Side-chain swaps in a minibinder for a SmpA/OmlA lipoprotein

The target is Lipoprotein SmpA/OmlA domain-containing protein.

Target sequence: MKHIWIISALCLSAFSGCATTKNLVNKVGGGNSDTPLAQVLNERSDLKRNLSTVELRQYFNRVENPTVAEVKLTETNLLDDSVRSIRTVYSFKNVDGHWQRVNTQKEYQCMRGNTKSFQKAKCS

Starting binder sequence: EKESSKIEVEDENGKVTIKMEFVREGGESIITLRYRVVKNAEKIYKKAKKKYKKLPKMFKKQGKEYLKILKEFIKLQKEIAKQ

Predicted starting complex, target first:
Amino acid sequence: MKHIWIISALCLSAFSGCATTKNLVNKVGGGNSDTPLAQVLNERSDLKRNLSTVELRQYFNRVENPTVAEVKLTETNLLDDSVRSIRTVYSFKNVDGHWQRVNTQKEYQCMRGNTKSFQKAKCS
Amino acid sequence: EKESSKIEVEDENGKVTIKMEFVREGGESIITLRYRVVKNAEKIYKKAKKKYKKLPKMFKKQGKEYLKILKEFIKLQKEIAKQ
């Protein structure tokens, strides 16, 4: 019966997936259990060369043993004339002592239109 | 009960160039770092580090993380300025 071998092939895929998941989780976790803020900066190492204003805000749902975190990165003085600021919102969950990014959402503050607020739609 | 602390450092023109704000309220924790690139970045870092030593214990871990980030920004700024 070759159906058992198909299930074994799924186990092999799971092993390959597990190895890939370990590498991906370490990469997403910023290695050695990096904090949400450290993970964002590791992904955005270009910010260290930025000569403009960078704002980083880190939120935890509680002071001790937080389970949810958020990092808001706001960048101003961009090359795109239609965009005043880009804000990237990174959402994290703590899984077995490691911070895993579970969402990333960009928001735009535009040079025209409603210029004070951030919106999910790209600027015109 | 609200607990808060902040670190503000001004450049030579009196403009706030580093703001770290630490707030604990209702079981949530909010930490904000704002940073501007300035010519006297190393002097600004030293001032921030001095004020960090006075942070309440509950904020020391997060304050240390922000100091590390600031130091890395300043290191790269110095390398760029040499070129």

Every structure and change in binding described here is a computed prediction, not a measurement.

Will swapping S to T at position 29 and E to R at position 65 let the starting binder engage the target more strongly? No, it is predicted to engage less strongly. Originally, binder S29 forms a backbone hydrogen bond with target F60, while binder E65 hydrogen-bonds to target T35 and rests against L37. The candidate cannot be placed reliably on the target, so neither swap can be singled out. The starting design remains the current lead.

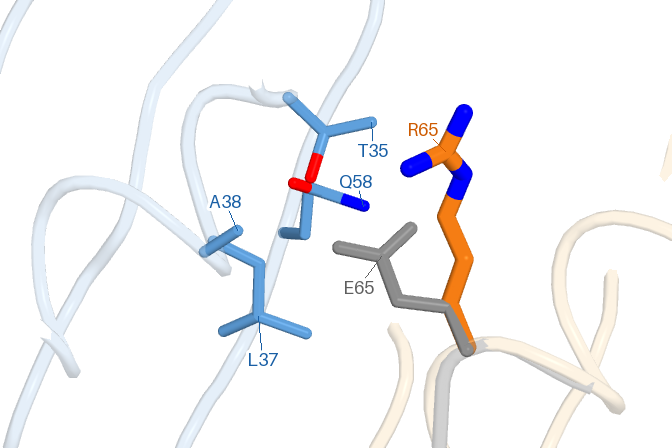
E to R at position 65, laid onto the earlier pose, with the old side chain gray, the new one orange and target T35, L37, A38 and Q58 blue. Throughout, dashed lines are the polar contacts of just the one model drawn; only those that persist from model to model count as bonds in the text.

How would I to A at position 31 change the binder's engagement with the target? It greatly strengthens predicted engagement. Either residue, in the binder's third strand, makes a backbone hydrogen bond with target Q58. Elsewhere, binder Y66 gains a hydrogen bond to the backbone of target L56, while binder G27 and Q77 lose theirs to target R62 and N50. Removing a bulky, branched side chain may let the proteins settle together more comfortably. This candidate becomes the current lead.

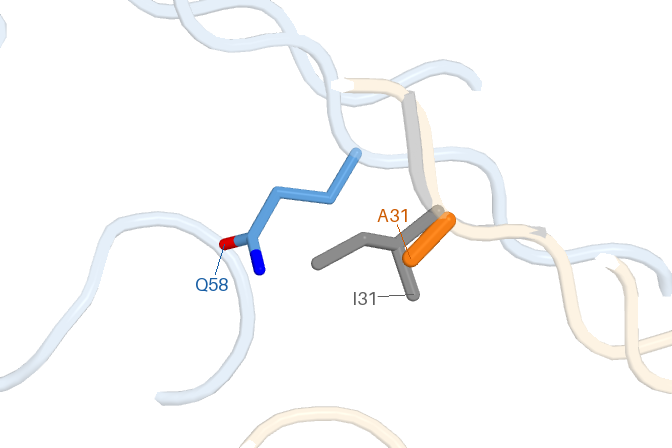
I to A at position 31, with target Q58.

Is binding diminished in the candidate with R to K at position 36? No, predicted binding is about the same. On the third strand, arginine only grazes target S52 and T53, and lysine is just as marginal beside target T53 and N77. The swap keeps a positive charge at a position that seems to contribute little. The current lead retains R36.

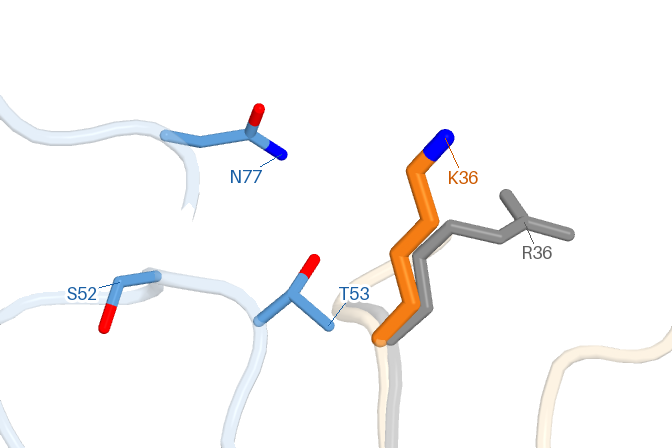
R to K at position 36, with target S52, T53 and N77.

In which direction does T to W at position 32 shift affinity? Sharply downward, according to the prediction. Binder T32, on the third strand, lies against target E55 and R57, whereas tryptophan keeps only the contact with R57. Its large ring system may be awkward to fit beside these long, charged side chains where the strands pair. The swap is dropped.

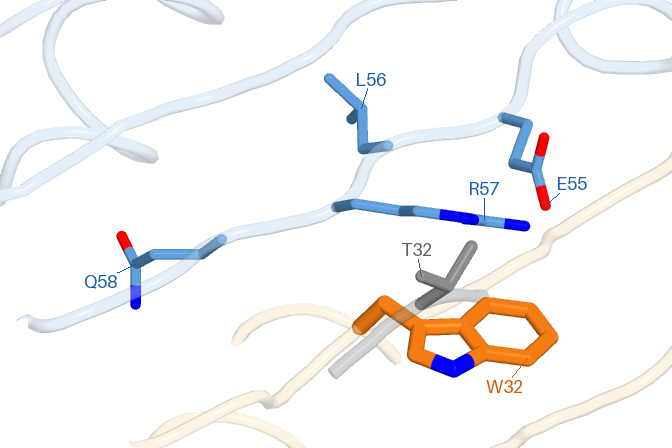
T to W at position 32, with target E55, L56, R57 and Q58.

Does F to L at position 73, together with L to V at position 76, improve binding? No, the modelled effect is roughly neutral. In the binder's second helix, F73 touches target L41, L51 and V54, while the smaller leucine meets K48 instead. Valine at 76 keeps target K48 and adds R49. New contacts from binder Y35 to target V54 and binder E72 to target K48 may offset the lost hydrophobic packing. Neither swap is kept.

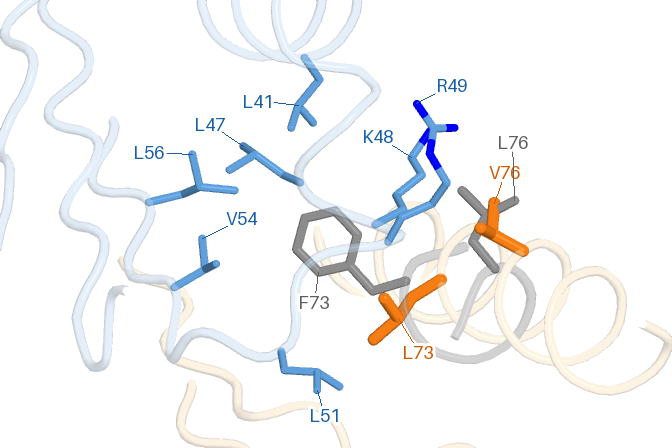
F to L at position 73 and L to V at position 76, with target residues including L41, K48, R49, L51 and V54.

Would the binder bind better or worse after S to L at position 29? Neither, it is expected to be similar. Leucine keeps the backbone bond to target F60 and adds side-chain packing there. Among other shifts, binder R34 gains a salt bridge with target E55, but binder Y35 loses its backbone bond to target V54. Gains and losses along the strand may cancel, and the current lead stands.

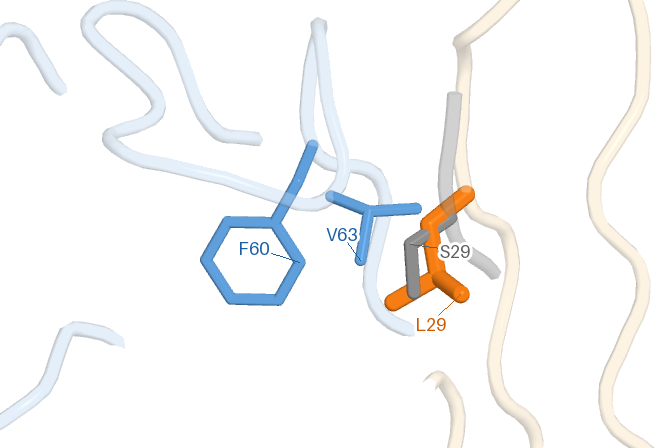
S to L at position 29, with target F60 and V63.

Will R to L at position 24 and Y to F at position 66 let the binder engage the target more strongly? No, far less strongly in the prediction. In the current lead, R24 on the second strand touches target V63, and Y66 on the second helix meets target L37 and hydrogen-bonds to the backbone of L56. Phenylalanine lacks the hydroxyl for that bond, but with paired swaps and no dependable model of the complex, the cause is unresolved. Both are discarded.

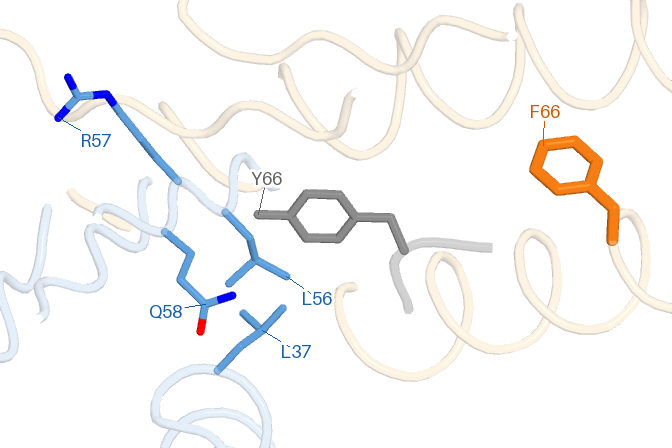
Y to F at position 66, laid onto the earlier pose, with target L37, L56, R57 and Q58.

How would V to P at position 37 and L to A at position 76 change engagement? They strengthen predicted engagement. In the loop after the third strand, binder V37 touches target L51 and makes a backbone hydrogen bond with S52. Proline, which has no backbone NH to donate, nestles against both without that bond. At 76, alanine touches target K48 as leucine does. Proline may steady the loop, or alanine may ease the helix's fit, but their effects cannot be separated. Both join A31 in the current lead.

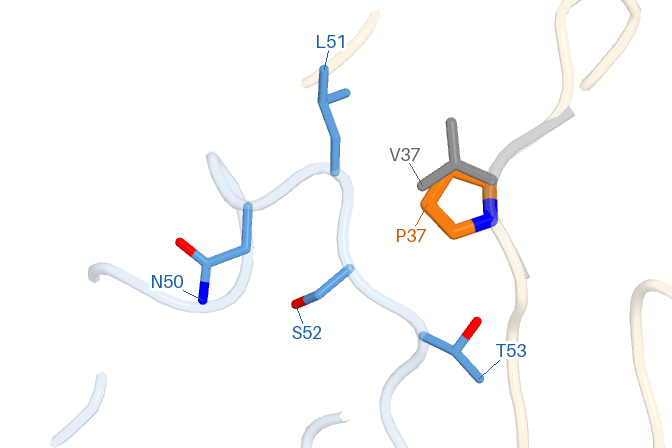
V to P at position 37, with target N50, L51, S52 and T53.

Is binding diminished with I to M at position 30 and E to Q at position 72? No, computed binding is essentially undiminished. Binder I30 lies across target R57 and Y59, while methionine retains only R57. On the helix, both glutamate and glutamine merely brush target K48, which suggests that the charge at 72 matters little here. The current lead is unchanged.

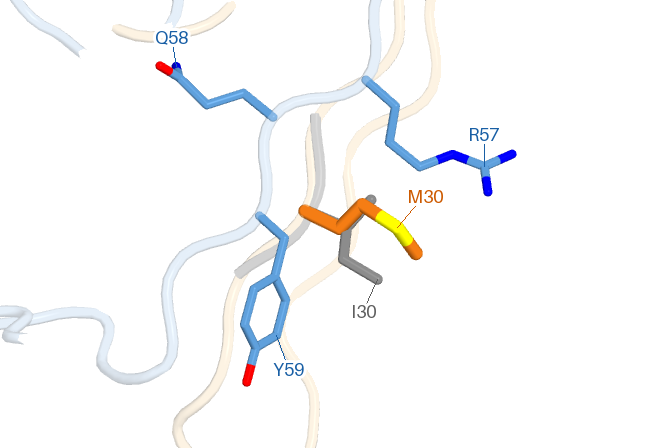
I to M at position 30, with target R57, Q58 and Y59.

Which way does E to Y at position 28 shift affinity? Neither way; predicted affinity holds steady. Binder E28, at the start of the third strand, hydrogen-bonds to target Y59 and sits against Y59 and N61. Tyrosine loses the bond but preserves the packing, so the bond may be dispensable, or the ring may compensate for it. The current lead keeps E28.

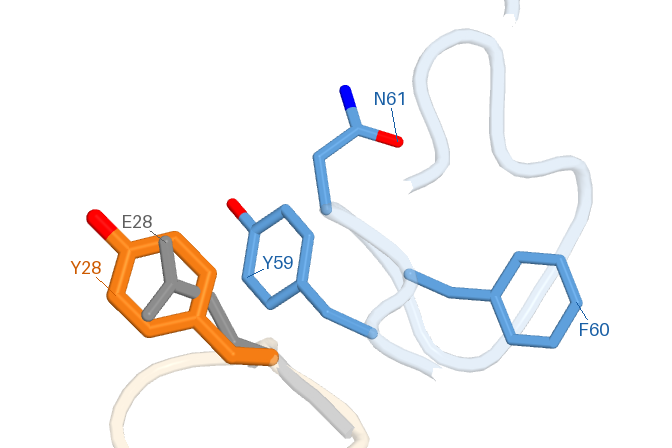
E to Y at position 28, with target Y59, F60 and N61.

Do R to M at position 24 and I to E at position 80 improve binding? No, they are roughly neutral in the prediction. Methionine touches target V63 as arginine does, suggesting that this contact needs no charge. Near the end of the second helix, binder I80 leans on target R49, whereas glutamate hardly reaches it despite their opposite charges. Neither swap carries forward.

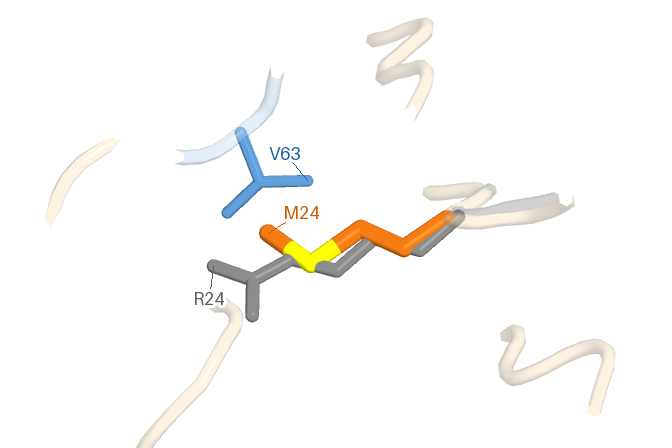
R to M at position 24, with target V63.

Would the binder bind better or worse after A to S at position 31? Neither, modelled binding is similar. The backbone bond to target Q58 persists, while binder I69 gains contact with target L56 and binder T32 loses contact with target R57. Serine is polar but still small, which fits the idea that size matters most here. Alanine stays in the current lead.

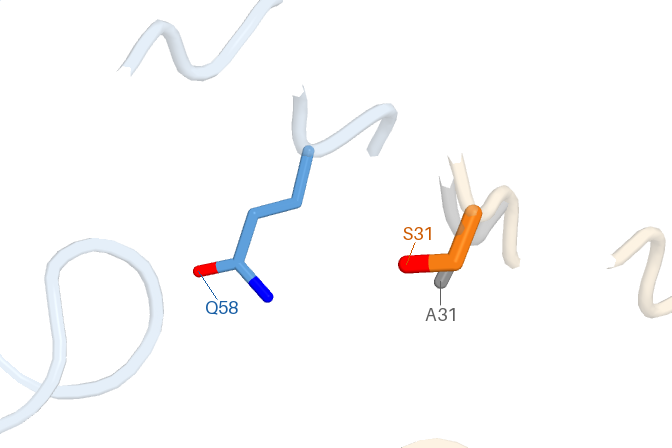
A to S at position 31, with target Q58.

Will E to M at position 28 and I to A at position 80 let the binder engage more strongly? No, about as strongly, by prediction. Methionine covers target Y59 and N61 without glutamate's hydrogen bond, much as tyrosine does. The short alanine at 80 gives up target R49 and finds no lasting partner, so that contact appears expendable. The candidate is set aside.

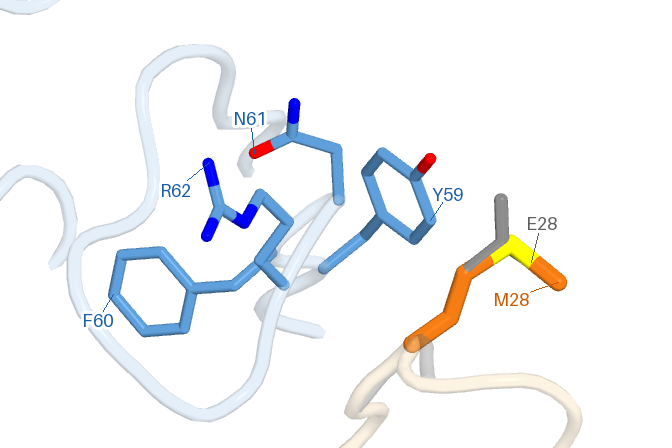
E to M at position 28, with target Y59, F60, N61 and R62.

How would R to S at position 34 and Y to I at position 66 change engagement? They leave predicted engagement about unchanged. Binder R34 lies along target T53 and E55, while serine hydrogen-bonds to E55. Isoleucine at 66 loses tyrosine's bond to target L56 and only skims L37, but binder E72 gains a salt bridge with target K48. The tyrosine's bond thus seems unnecessary, at least in this combination. The current lead stands.

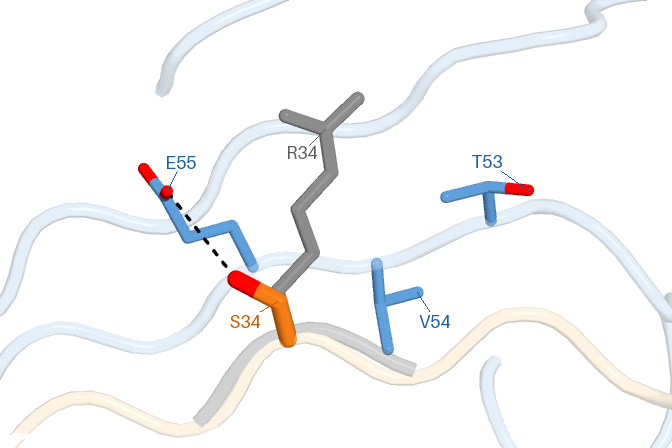
R to S at position 34, with target T53, V54 and E55.

Is binding diminished with R to E at position 24 and S to K at position 29? No, it is predicted to stay level. Binder position 24 still touches target V63 despite the reversed charge. Lysine keeps the backbone bond with target F60 and also lies against it, probably through its long hydrocarbon stem. Binder Q77 gains a hydrogen bond to the backbone of target K48, but the additions bring no clear benefit, and neither swap is adopted.

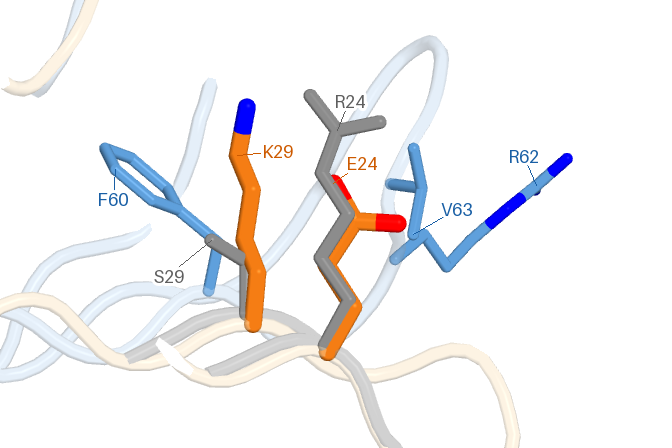
S to K at position 29 and R to E at position 24, with target F60, R62 and V63.

In which direction do E to L at position 65 and F to Q at position 73 shift affinity? In neither; computed affinity is much the same. Leucine retains target L37 but cannot make glutamate's hydrogen bond to T35. Binder F73 contacts target L41, L47, K48 and V54, of which glutamine keeps only K48. Compensation may come from binder Y35 meeting target V54 and binder Q77 bonding to the backbone of target K48 and R49. The current lead is retained.

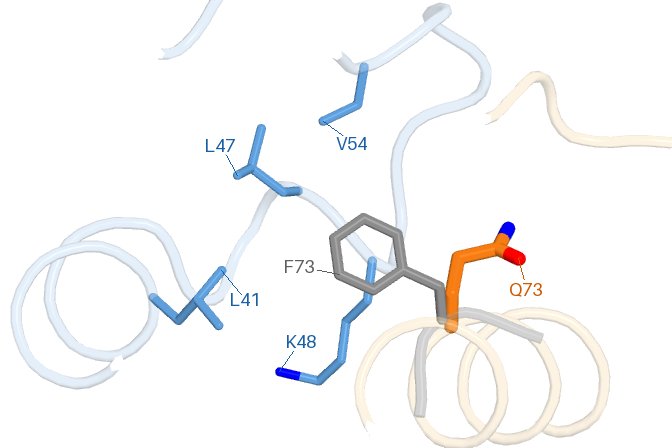
F to Q at position 73, with target L41, L47, K48 and V54.

Do A to G at position 31 and L to M at position 33 improve binding? No, the predicted effect is roughly neutral. Both positions keep their backbone bonds, to target Q58 and L56 respectively. Binder Y66 gains packing against target L56 and a bond to the backbone of Q58. Glycine again fits a preference for small residues at 31, but neither swap is kept.

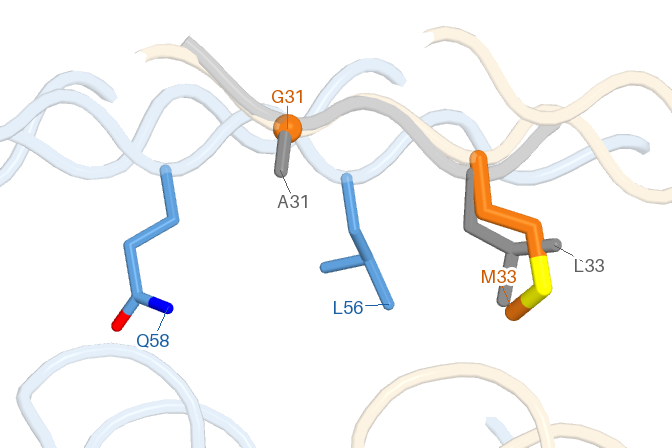
A to G at position 31 and L to M at position 33, with the old binder laid onto the new pose beside target L56 and Q58.

Would the binder bind better or worse after E to D at position 28 and T to S at position 32? Neither, it is expected to be similar. The shorter aspartate still hydrogen-bonds to target Y59 and touches Y59 and N61. Serine keeps target R57 and loses E55, just as tryptophan does, which suggests that tryptophan's penalty comes from bulk more than from that lost contact. The current lead stays.

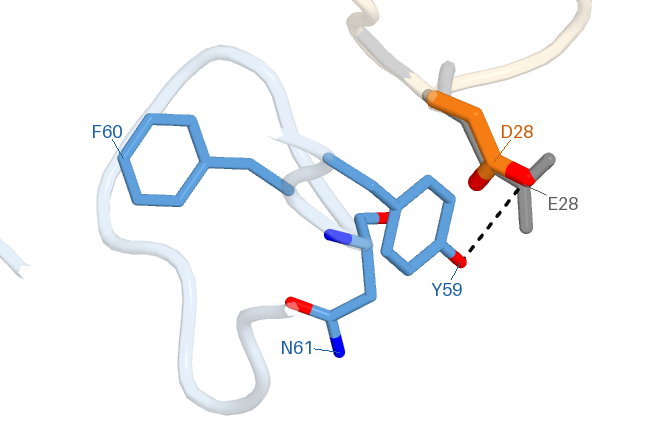
E to D at position 28, with target Y59, F60 and N61.

The best design overall carries I to A at position 31, V to P at position 37 and L to A at position 76. It is predicted to bind far better than the starting design, and its interface is modelled with confidence.

Its sequence: EKESSKIEVEDENGKVTIKMEFVREGGESIATLRYRPVKNAEKIYKKAKKKYKKLPKMFKKQGKEYLKILKEFIKAQKEIAKQ

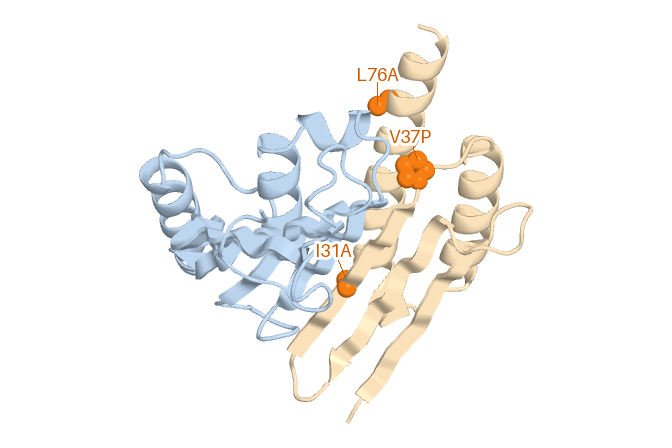
The whole final complex, with the target pale blue, the binder pale orange and the side chains that differ from the start as orange spheres.

The predictions favor a binder that pairs a strand with the target's own, through backbone hydrogen bonds from binder positions 29, 31, 33 and 35 to target F60, Q58, L56 and V54. The clearest preference is for a small residue at 31, where alanine far outperforms isoleucine, and serine or glycine appears comparable to alanine. Position 32 suits a compact side chain such as threonine or serine, while 28 and 29 accept varied chemistry.

Alongside the strand, binder E65, Y66, I69 and F73 cover a largely hydrophobic target surface that includes L37, L41, L47 and V54. Nonpolar packing suits this patch, though some can be lost when other contacts form. Proline at binder position 37, against target L51 and S52, is favored together with alanine at 76, against target K48.

The predictions argue against bulk at binder positions 31 and 32, against threonine at 29 combined with arginine at 65, and against leucine at 24 combined with phenylalanine at 66.